Interviewer: The target is 6-carboxy-5,6,7,8-tetrahydropterin synthase from Limihaloglobus sulfuriphilus: MYEVLIEYVFQASHAVCMPAGGLMEDMHSHEWRLKAAFGADKLDENGFAIEFSQAQSLIRDTLSPLEGKVLNNIPVFEGEIPTTEILSRYIYRNLKKRLQSDLKINYIELTEAPGCTVIYKE

The starting design is a 69-residue minibinder: FSFDRDFFLRLARATGFNPRIYSAAQYAVNNGMTKEQTEARVLSFLERKLPDDPNYDRYRAGIREVFAQ

The two are predicted to dock like this:
Amino acid sequence: MYEVLIEYVFQASHAVCMPAGGLMEDMHSHEWRLKAAFGADKLDENGFAIEFSQAQSLIRDTLSPLEGKVLNNIPVFEGEIPTTEILSRYIYRNLKKRLQSDLKINYIELTEAPGCTVIYKE
Amino acid sequence: FSFDRDFFLRLARATGFNPRIYSAAQYAVNNGMTKEQTEARVLSFLERKLPDDPNYDRYRAGIREVFAQ
Repeated sequence: MYEVLIEYVFQASHAVCMPAGGLMEDMHSHEWRLKAAFGADKLDENGFAIEFSQAQSLIRDTLSPLEGKVLNNIPVFEGEIPTTEILSRYIYRNLKKRLQSDLKINYIELTEAPGCTVIYKE
Repeated sequence: FSFDRDFFLRLARATGFNPRIYSAAQYAVNNGMTKEQTEARVLSFLERKLPDDPNYDRYRAGIREVFAQ
């Protein structure tokens, strides 16, 4: 059993305040840090569980709709509050959809700011 | 008609401070929808995503009332 950890950084803004008094408050921009844990039981014929460049490309493609966006204003978050928790679930599930059947995502870590991390796994 | 603080307060009160309805309205407004487009979008969201909510009829009536003001 192998676990490959890939870190990736992206920029996005969100507002997550509940409507205390009926308004969402300030929009916050963050440098989000993603750590994705890919799992493999076997190596390929070249000795890789997953090539690092392949894993990085998969993550980049998954995050491209989010990069540089105000998350509240994109369609996937219509009627959602894009908290770190909801964002982490979205990223996990979209990574999972893009994976080959012989690979898996064990978990992701999504860091909103230093010391503020959500771990999502299913 | 104005998508100001008073509008969002009235909408929140009329819909029980449901965060998903608030989010749907904010999405429509932030994407530049008109009054009529925003009302239609929020009502469509309610029907598509909260059709079985025990407060469905209350929310629908409240949304329409807020947009009528």

Where does it sit?

Designer: Against target loops around Met18 to Met24 and Asn73 to Ile81. The binder's second helix supplies most contacts, with its first and third helices on either side. All structures and outcomes here are computed, not measured, and real binding may differ.

Interviewer: Is binding preserved with L9S+Y22H+A24E+Y27W?

Designer: No, predicted binding falls sharply, and the model cannot place the binder reliably. In the starting design, binder Leu9 touches target Gly21, Tyr22 hydrogen-bonds to the target backbone from Gly22 to Met24, and Tyr27 lies against the Asn73 loop. The mutations disturb both loop regions, so none can be singled out.

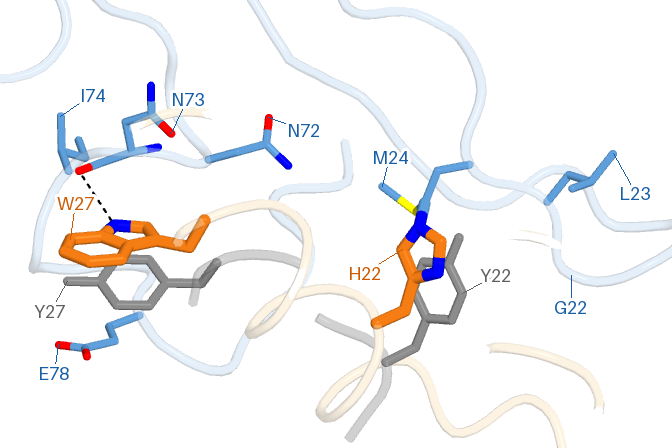
Y22H and Y27W near target Gly22 to Met24 and Asn72 to Ile74, with old side chains gray, new ones orange and target residues blue. Here and below, any dashes link polar atoms that lie close in one sampled model; only those that persist from model to model count as bonds in the text.

Interviewer: Does binding go down after F17L+A24L+Y27V+R41L?

Designer: Yes, the prediction is far worse, with no dependable pose. Leucine cannot keep binder Arg41's salt bridge to target Glu78, and valine probably covers less of the loop than Tyr27. The starting design stays.

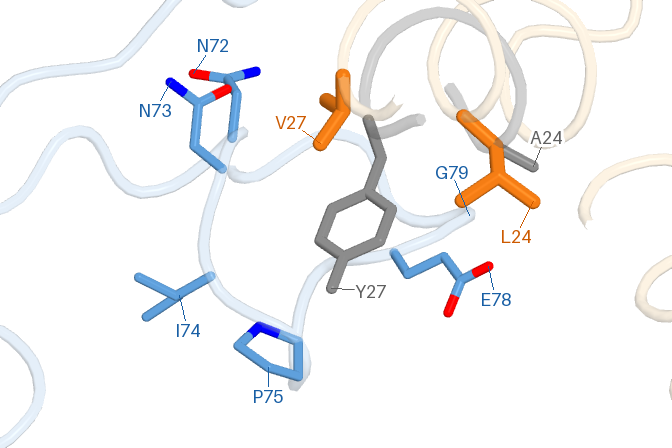
Y27V and A24L overlaid on the earlier pose, near target Asn73, Pro75, Glu78 and Gly79.

Interviewer: What consequence does N31Q have?

Designer: Predicted binding is about unchanged. Binder Asn31 hydrogen-bonds to the backbone of target Asn73, whereas the longer glutamine only grazes that residue. Binder Arg5, Leu9 and Tyr22 also lose contacts, with little apparent cost. The mutation is not kept.

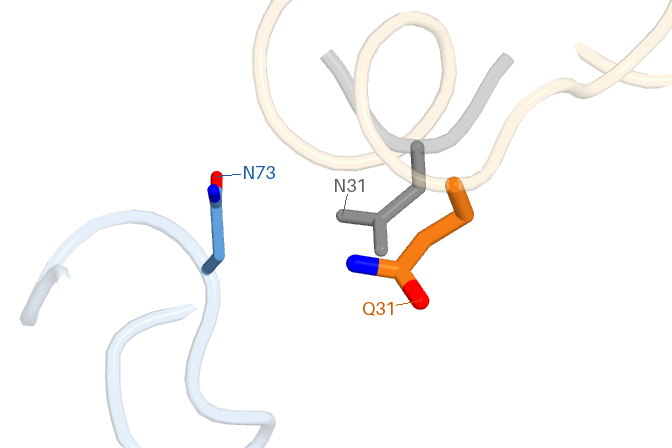
N31Q beside target Asn73.

Interviewer: Is binding preserved with Q26A?

Designer: Yes, essentially preserved in the model. Binder Gln26, on the second helix, has no consistent partner, and alanine merely brushes target Met24, so there seems little to lose or gain. The starting design remains the best design so far.

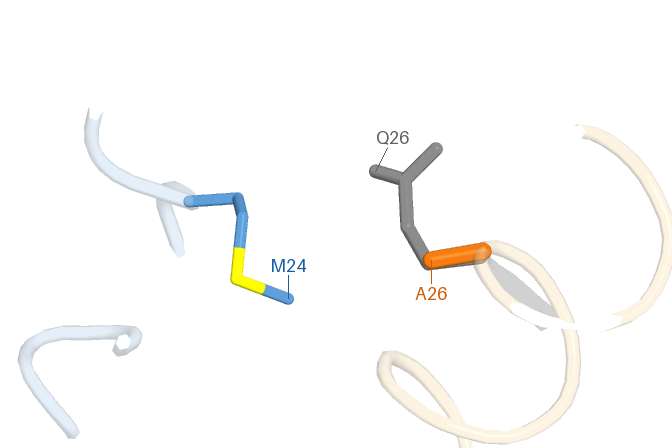
Q26A beside target Met24.

Interviewer: Does R5Q+F17I+Y27I+R41H lower binding?

Designer: Yes, steeply in the prediction, leaving the binder's position uncertain. Binder Arg5 rests on target Leu23, Tyr27 spans Asn73 to Pro75 and Glu78, and Arg41 pairs with Glu78. Histidine is shorter and mostly uncharged, so it is probably a poor partner for that acid, though the other mutations may contribute.

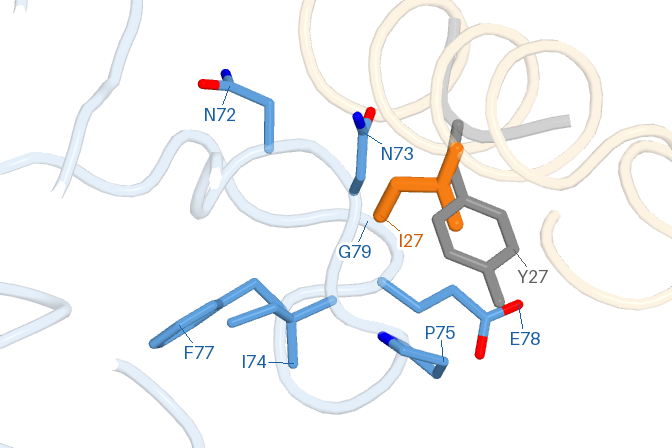
Y27I near target Asn73, Ile74, Pro75 and Glu78.

Interviewer: What does L9K+Y22S+Q26A+N30L do to binding?

Designer: Predicted binding becomes much stronger, and this is now the best design so far. The pose shifts. Binder Ser22 gives up the tyrosine's backbone hydrogen bonds and sits against target Met18 and Pro19, while Ala26 meets Met18 and Leu23. Binder Leu30 trades a hydrogen bond to target Asn73 for packing against Leu23, Met27, Asn72 and Asn73. Lys9 has no regular partner.

Elsewhere, binder Arg5 moves from target Leu23 to Gly22, Glu25 and Asp26, and binder Arg20 loses its salt bridge to Glu80. Smaller side chains may let the helix settle against the hydrophobic residues, but the credit belongs to the combination.

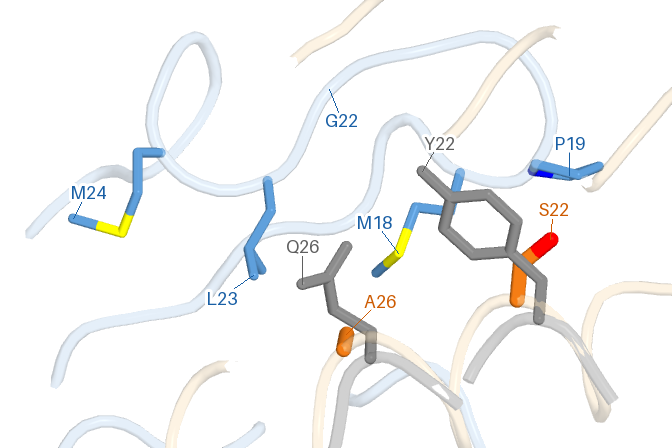
Y22S and Q26A near target Met18, Pro19 and Gly22 to Met24.

Interviewer: Building on that, is binding preserved with F8V+A26K+Y27W+F45M?

Designer: No, it is predicted to be greatly reduced, and no convincing complex forms. Binder Phe8 and Ala26 both touch target Met18 and Leu23, so valine may leave a gap while lysine pushes a charge into a greasy patch. Binder Tyr27 and Phe45, both against target Glu78, change too.

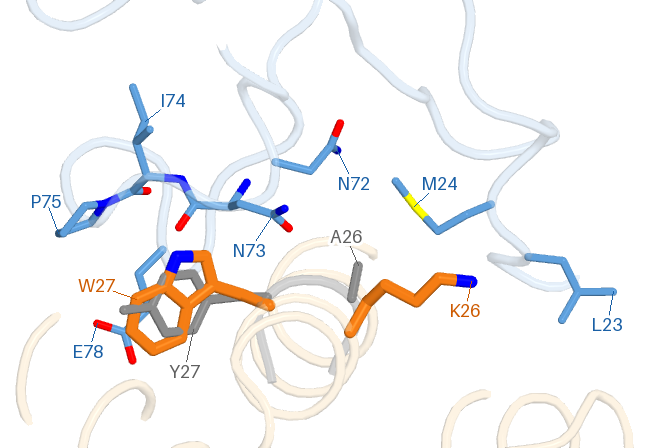
Y27W and A26K near target Leu23, Met24, Asn73 and Glu78.

Interviewer: Does binding go down after R5K+F17L+P19Q+R48S?

Designer: Yes, far down in the model, which finds no trustworthy placement. Binder Phe17 packs against target Pro19, and binder Pro19 against target Ile81. Lysine keeps the charge that binder Arg5 offers Asp26, but serine cannot replace Arg48's salt bridge to Glu78. Which change matters most is unresolved.

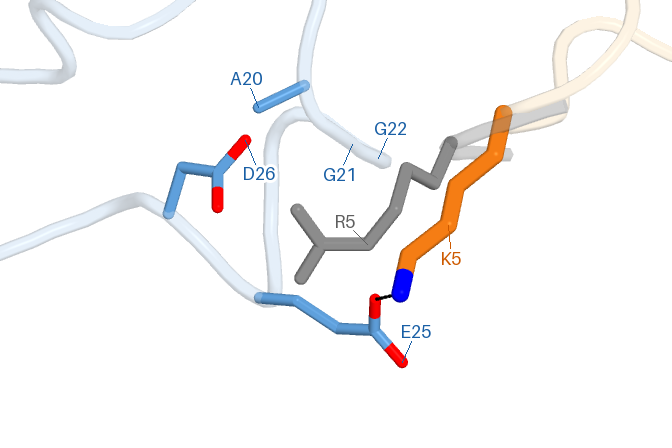
R5K near target Gly22, Glu25 and Asp26.

Interviewer: What consequence does A26W have?

Designer: Predicted binding becomes much weaker. Binder Ala26 fits against target Met18 and Leu23, whereas tryptophan touches Leu23 and Met24 in a shifted pose. Binder Arg5 loses its contacts with target Gly22 and Asp26 and its backbone hydrogen bond with Glu25. The large ring probably displaces the helix, so hydrophobicity alone is not enough here.

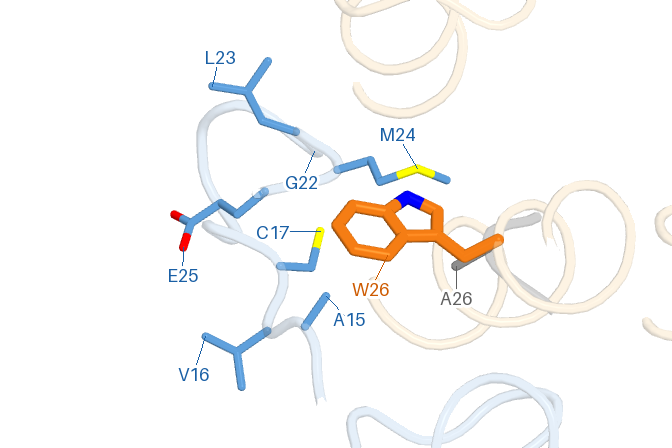
A26W near target Gly22, Leu23, Met24 and Glu25.

Interviewer: Is binding preserved with D4K+F8V+R20S+A26P?

Designer: No, the model shows a large loss and no settled pose. Binder Arg20, which hydrogen-bonds to the backbone of target Gly79, is shortened, as is Phe8 against Met18 and Leu23. Proline at binder position 26 could also distort the main contact helix.

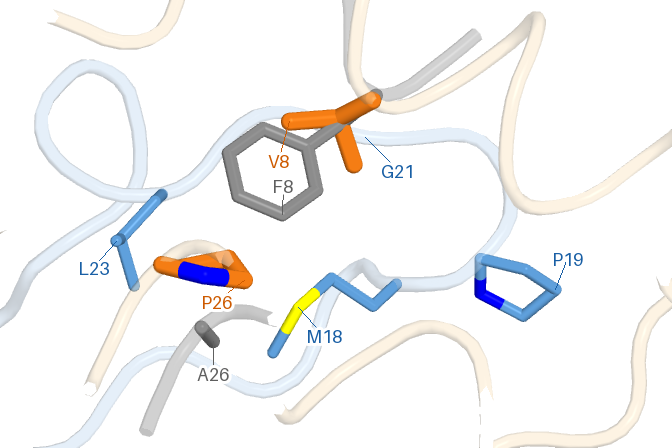
F8V and A26P overlaid on the earlier pose, near target Met18, Pro19 and Leu23.

Interviewer: Does A24F bring binding down?

Designer: Yes, predicted binding drops heavily, and the docking becomes unreliable. Binder Ala24 only skims target Glu78 and Gly79, so lost contacts explain little. More likely, there is no room for a ring, either against that loop or within the binder.

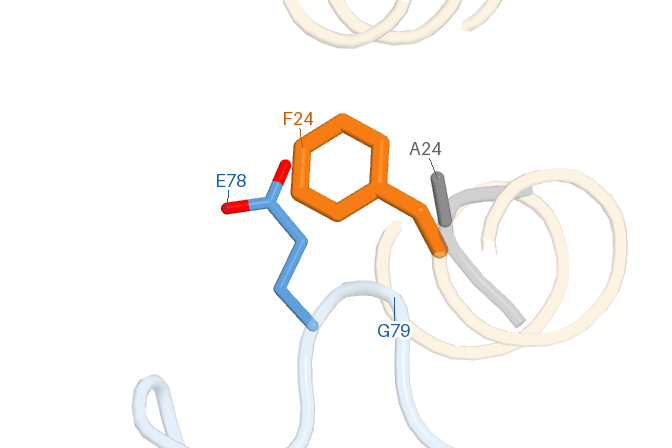
A24F overlaid on the earlier pose, beside target Glu78 and Gly79.

Interviewer: What effect does L30A have?

Designer: Binding is expected to be far weaker, with no credible pose. Binder Leu30 reaches from target Leu23 and Met27 across to Asn72 and Asn73, linking the loop regions. Alanine is probably too short to do that. This lone mutation shows that the current design depends on the leucine in the model.

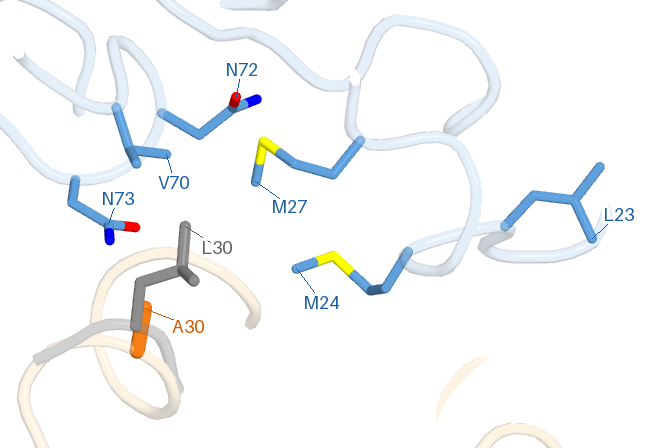
L30A among target Leu23, Met27, Asn72 and Asn73.

Interviewer: Is binding preserved with L30N+R41F+F45W+R48M?

Designer: No, it is far lower in the prediction, and the interface is undefined. Binder position 30 returns to polar asparagine, while the third helix loses the arginines that pair with target Glu78 and gains bulk at position 45, beside Glu78 and Gly79. Any of these could hurt.

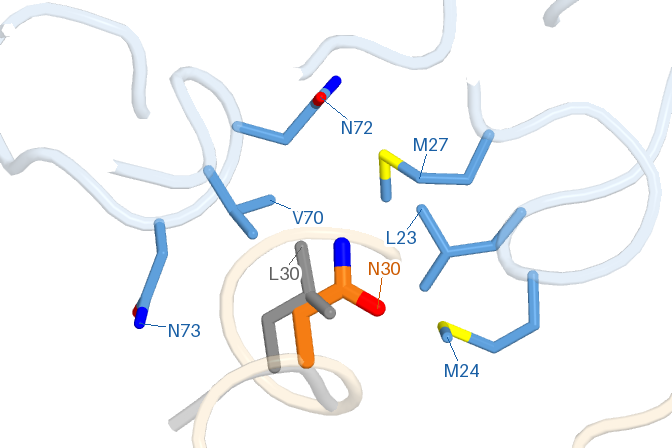
L30N overlaid on the earlier pose, among target Leu23, Met27, Asn72 and Asn73.

Interviewer: Does binding go down after D4Y+P19F+A24T+V29E?

Designer: Yes, the computed loss is large, with no clear binding position. Binder Val29 lies against target Leu23, an unfavorable neighbor for glutamate's charge. Enlarging binder Pro19 beside target Ile81, or Ala24 beside Gly79, might also crowd the interface. None of these is kept.

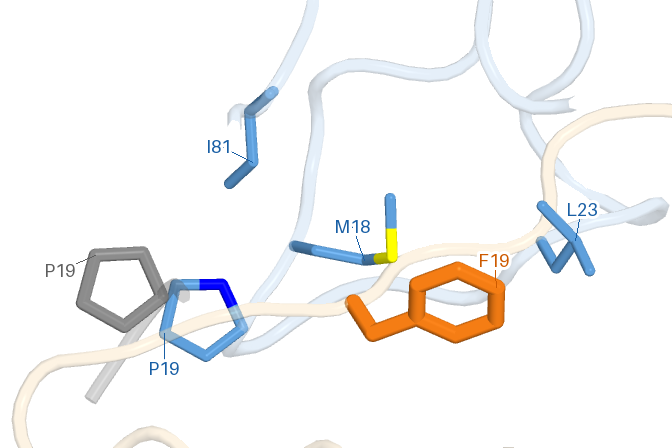
P19F overlaid on the earlier pose, near target Met18, Pro19, Leu23 and Ile81.

Interviewer: What consequence does N31Q have on the current design?

Designer: Predicted binding becomes stronger, making this the best design so far. Binder Gln31 hydrogen-bonds to target Asn73, as the asparagine does. Target Ile81 now touches binder Ser23 instead of binder Pro19, and Leu30 loses touch with target Met27. These contacts do not clearly explain the gain. The same mutation is neutral in the starting design, so the extra length may suit only the shifted pose.

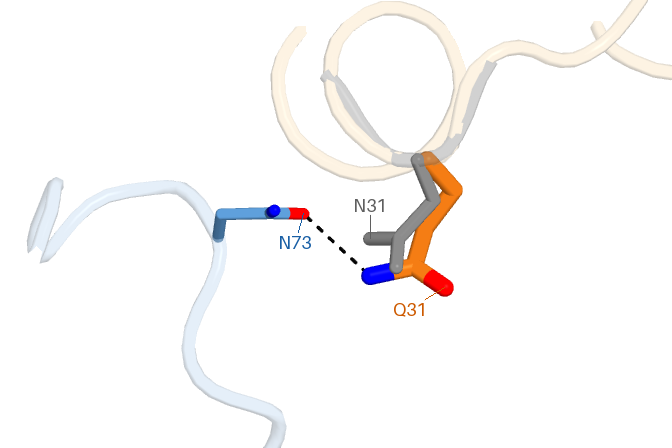
N31Q beside target Asn73.

Interviewer: With Gln31 carried forward, is binding preserved in R5K+F8Y+Q31I+R41P?

Designer: No, modelled binding is much reduced, and the pose is in doubt. Isoleucine cannot make binder Gln31's side-chain hydrogen bond to target Asn73. Proline removes Arg41's pairing with target Glu78 and may disrupt the third helix, while tyrosine brings a hydroxyl toward Met18 and Leu23. Their separate effects are unknown.

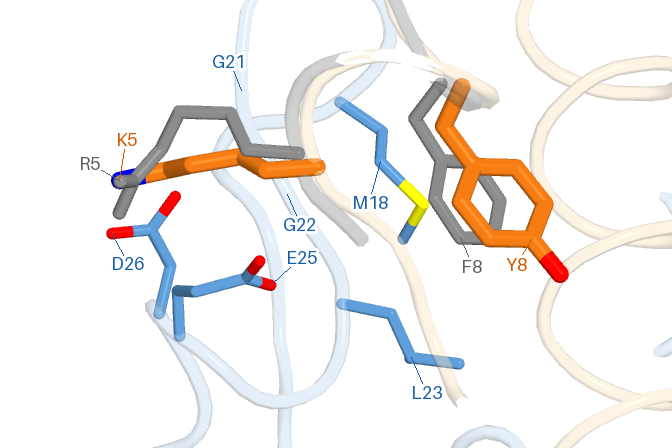
F8Y and R5K overlaid on the earlier pose, near target Met18, Leu23, Glu25 and Asp26.

Interviewer: Does F8G+R20Y+A26K+L30I make binding go down?

Designer: Yes, by a wide margin in the prediction, with no reliable arrangement. Binder Phe8, Ala26 and Leu30 all surround target Leu23. Removing the ring, adding a charge and changing the branching probably spoil that fit together, and binder Arg20's contact with Gly79 is at risk too.

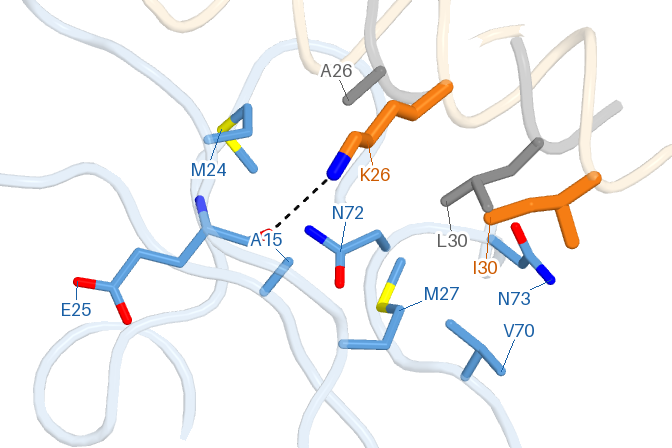
L30I and A26K near target Met24, Met27, Asn72 and Asn73.

Interviewer: What consequence does S22L+S23N+Y27L+L30S have?

Designer: Predicted binding becomes far weaker, and the model cannot settle on a complex. Binder Ser22 sits against target Pro19, and Ser23 hydrogen-bonds to the backbone of Phe77, Gly79 and Glu80. Larger residues may not fit there, while shrinking binder Tyr27 and Leu30 probably reduces packing around target Asn73.

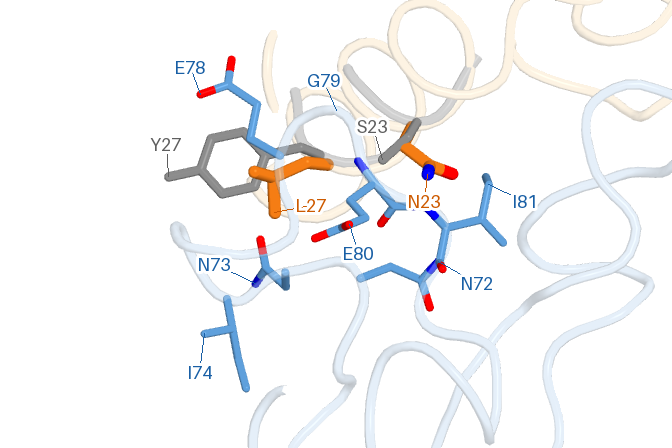
S23N and Y27L overlaid on the earlier pose, near target Asn73, Ile74 and Glu78 to Ile81.

Interviewer: Which design is best overall?

Designer: The one carrying L9K+Y22S+Q26A+N30L+N31Q, which has a confidently modelled interface and is predicted to bind far better than the start: FSFDRDFFKRLARATGFNPRISSAAAYAVLQGMTKEQTEARVLSFLERKLPDDPNYDRYRAGIREVFAQ

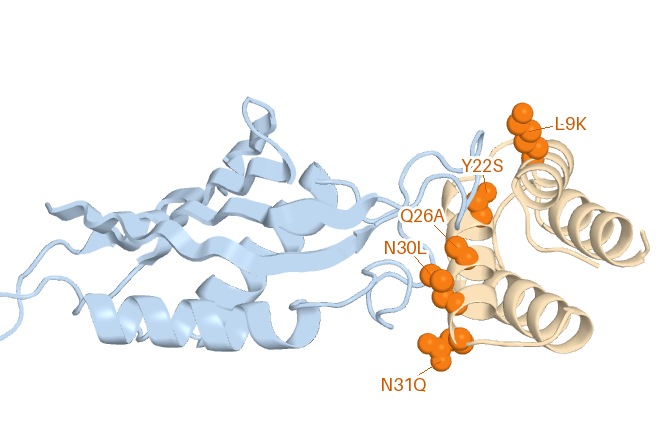
The whole final complex, with the target pale blue, the binder pale orange and side chains that differ from the start as orange spheres.

Interviewer: What does this target want from a binder?

Designer: The predictions favor a close-fitting helix with hydrophobic cover over target Met18, Pro19 and Leu23, supplied by binder Phe8, Ala12, Phe17, Ala26, Val29 and Leu30. Single mutations give the clearest support for alanine at binder positions 24 and 26, leucine at 30 and, in this pose, glutamine at 31 facing target Asn73.

Contacts and combined mutations suggest the rest, less firmly. The favored binder has a small Ser22, Ser23 and Arg20 hydrogen-bonding to the target backbone around Gly79, and aromatic Tyr27 and Phe45 along that loop. Its Arg41 and Arg48 pair with target Glu78, and its Arg5 with Asp26.

The predictions argue against bulky rings at binder positions 24 and 26 and against trimming Leu30. More tentatively, they disfavor charges against the hydrophobic patch, prolines in the middle of contact helices, and removing the arginines that face Glu78.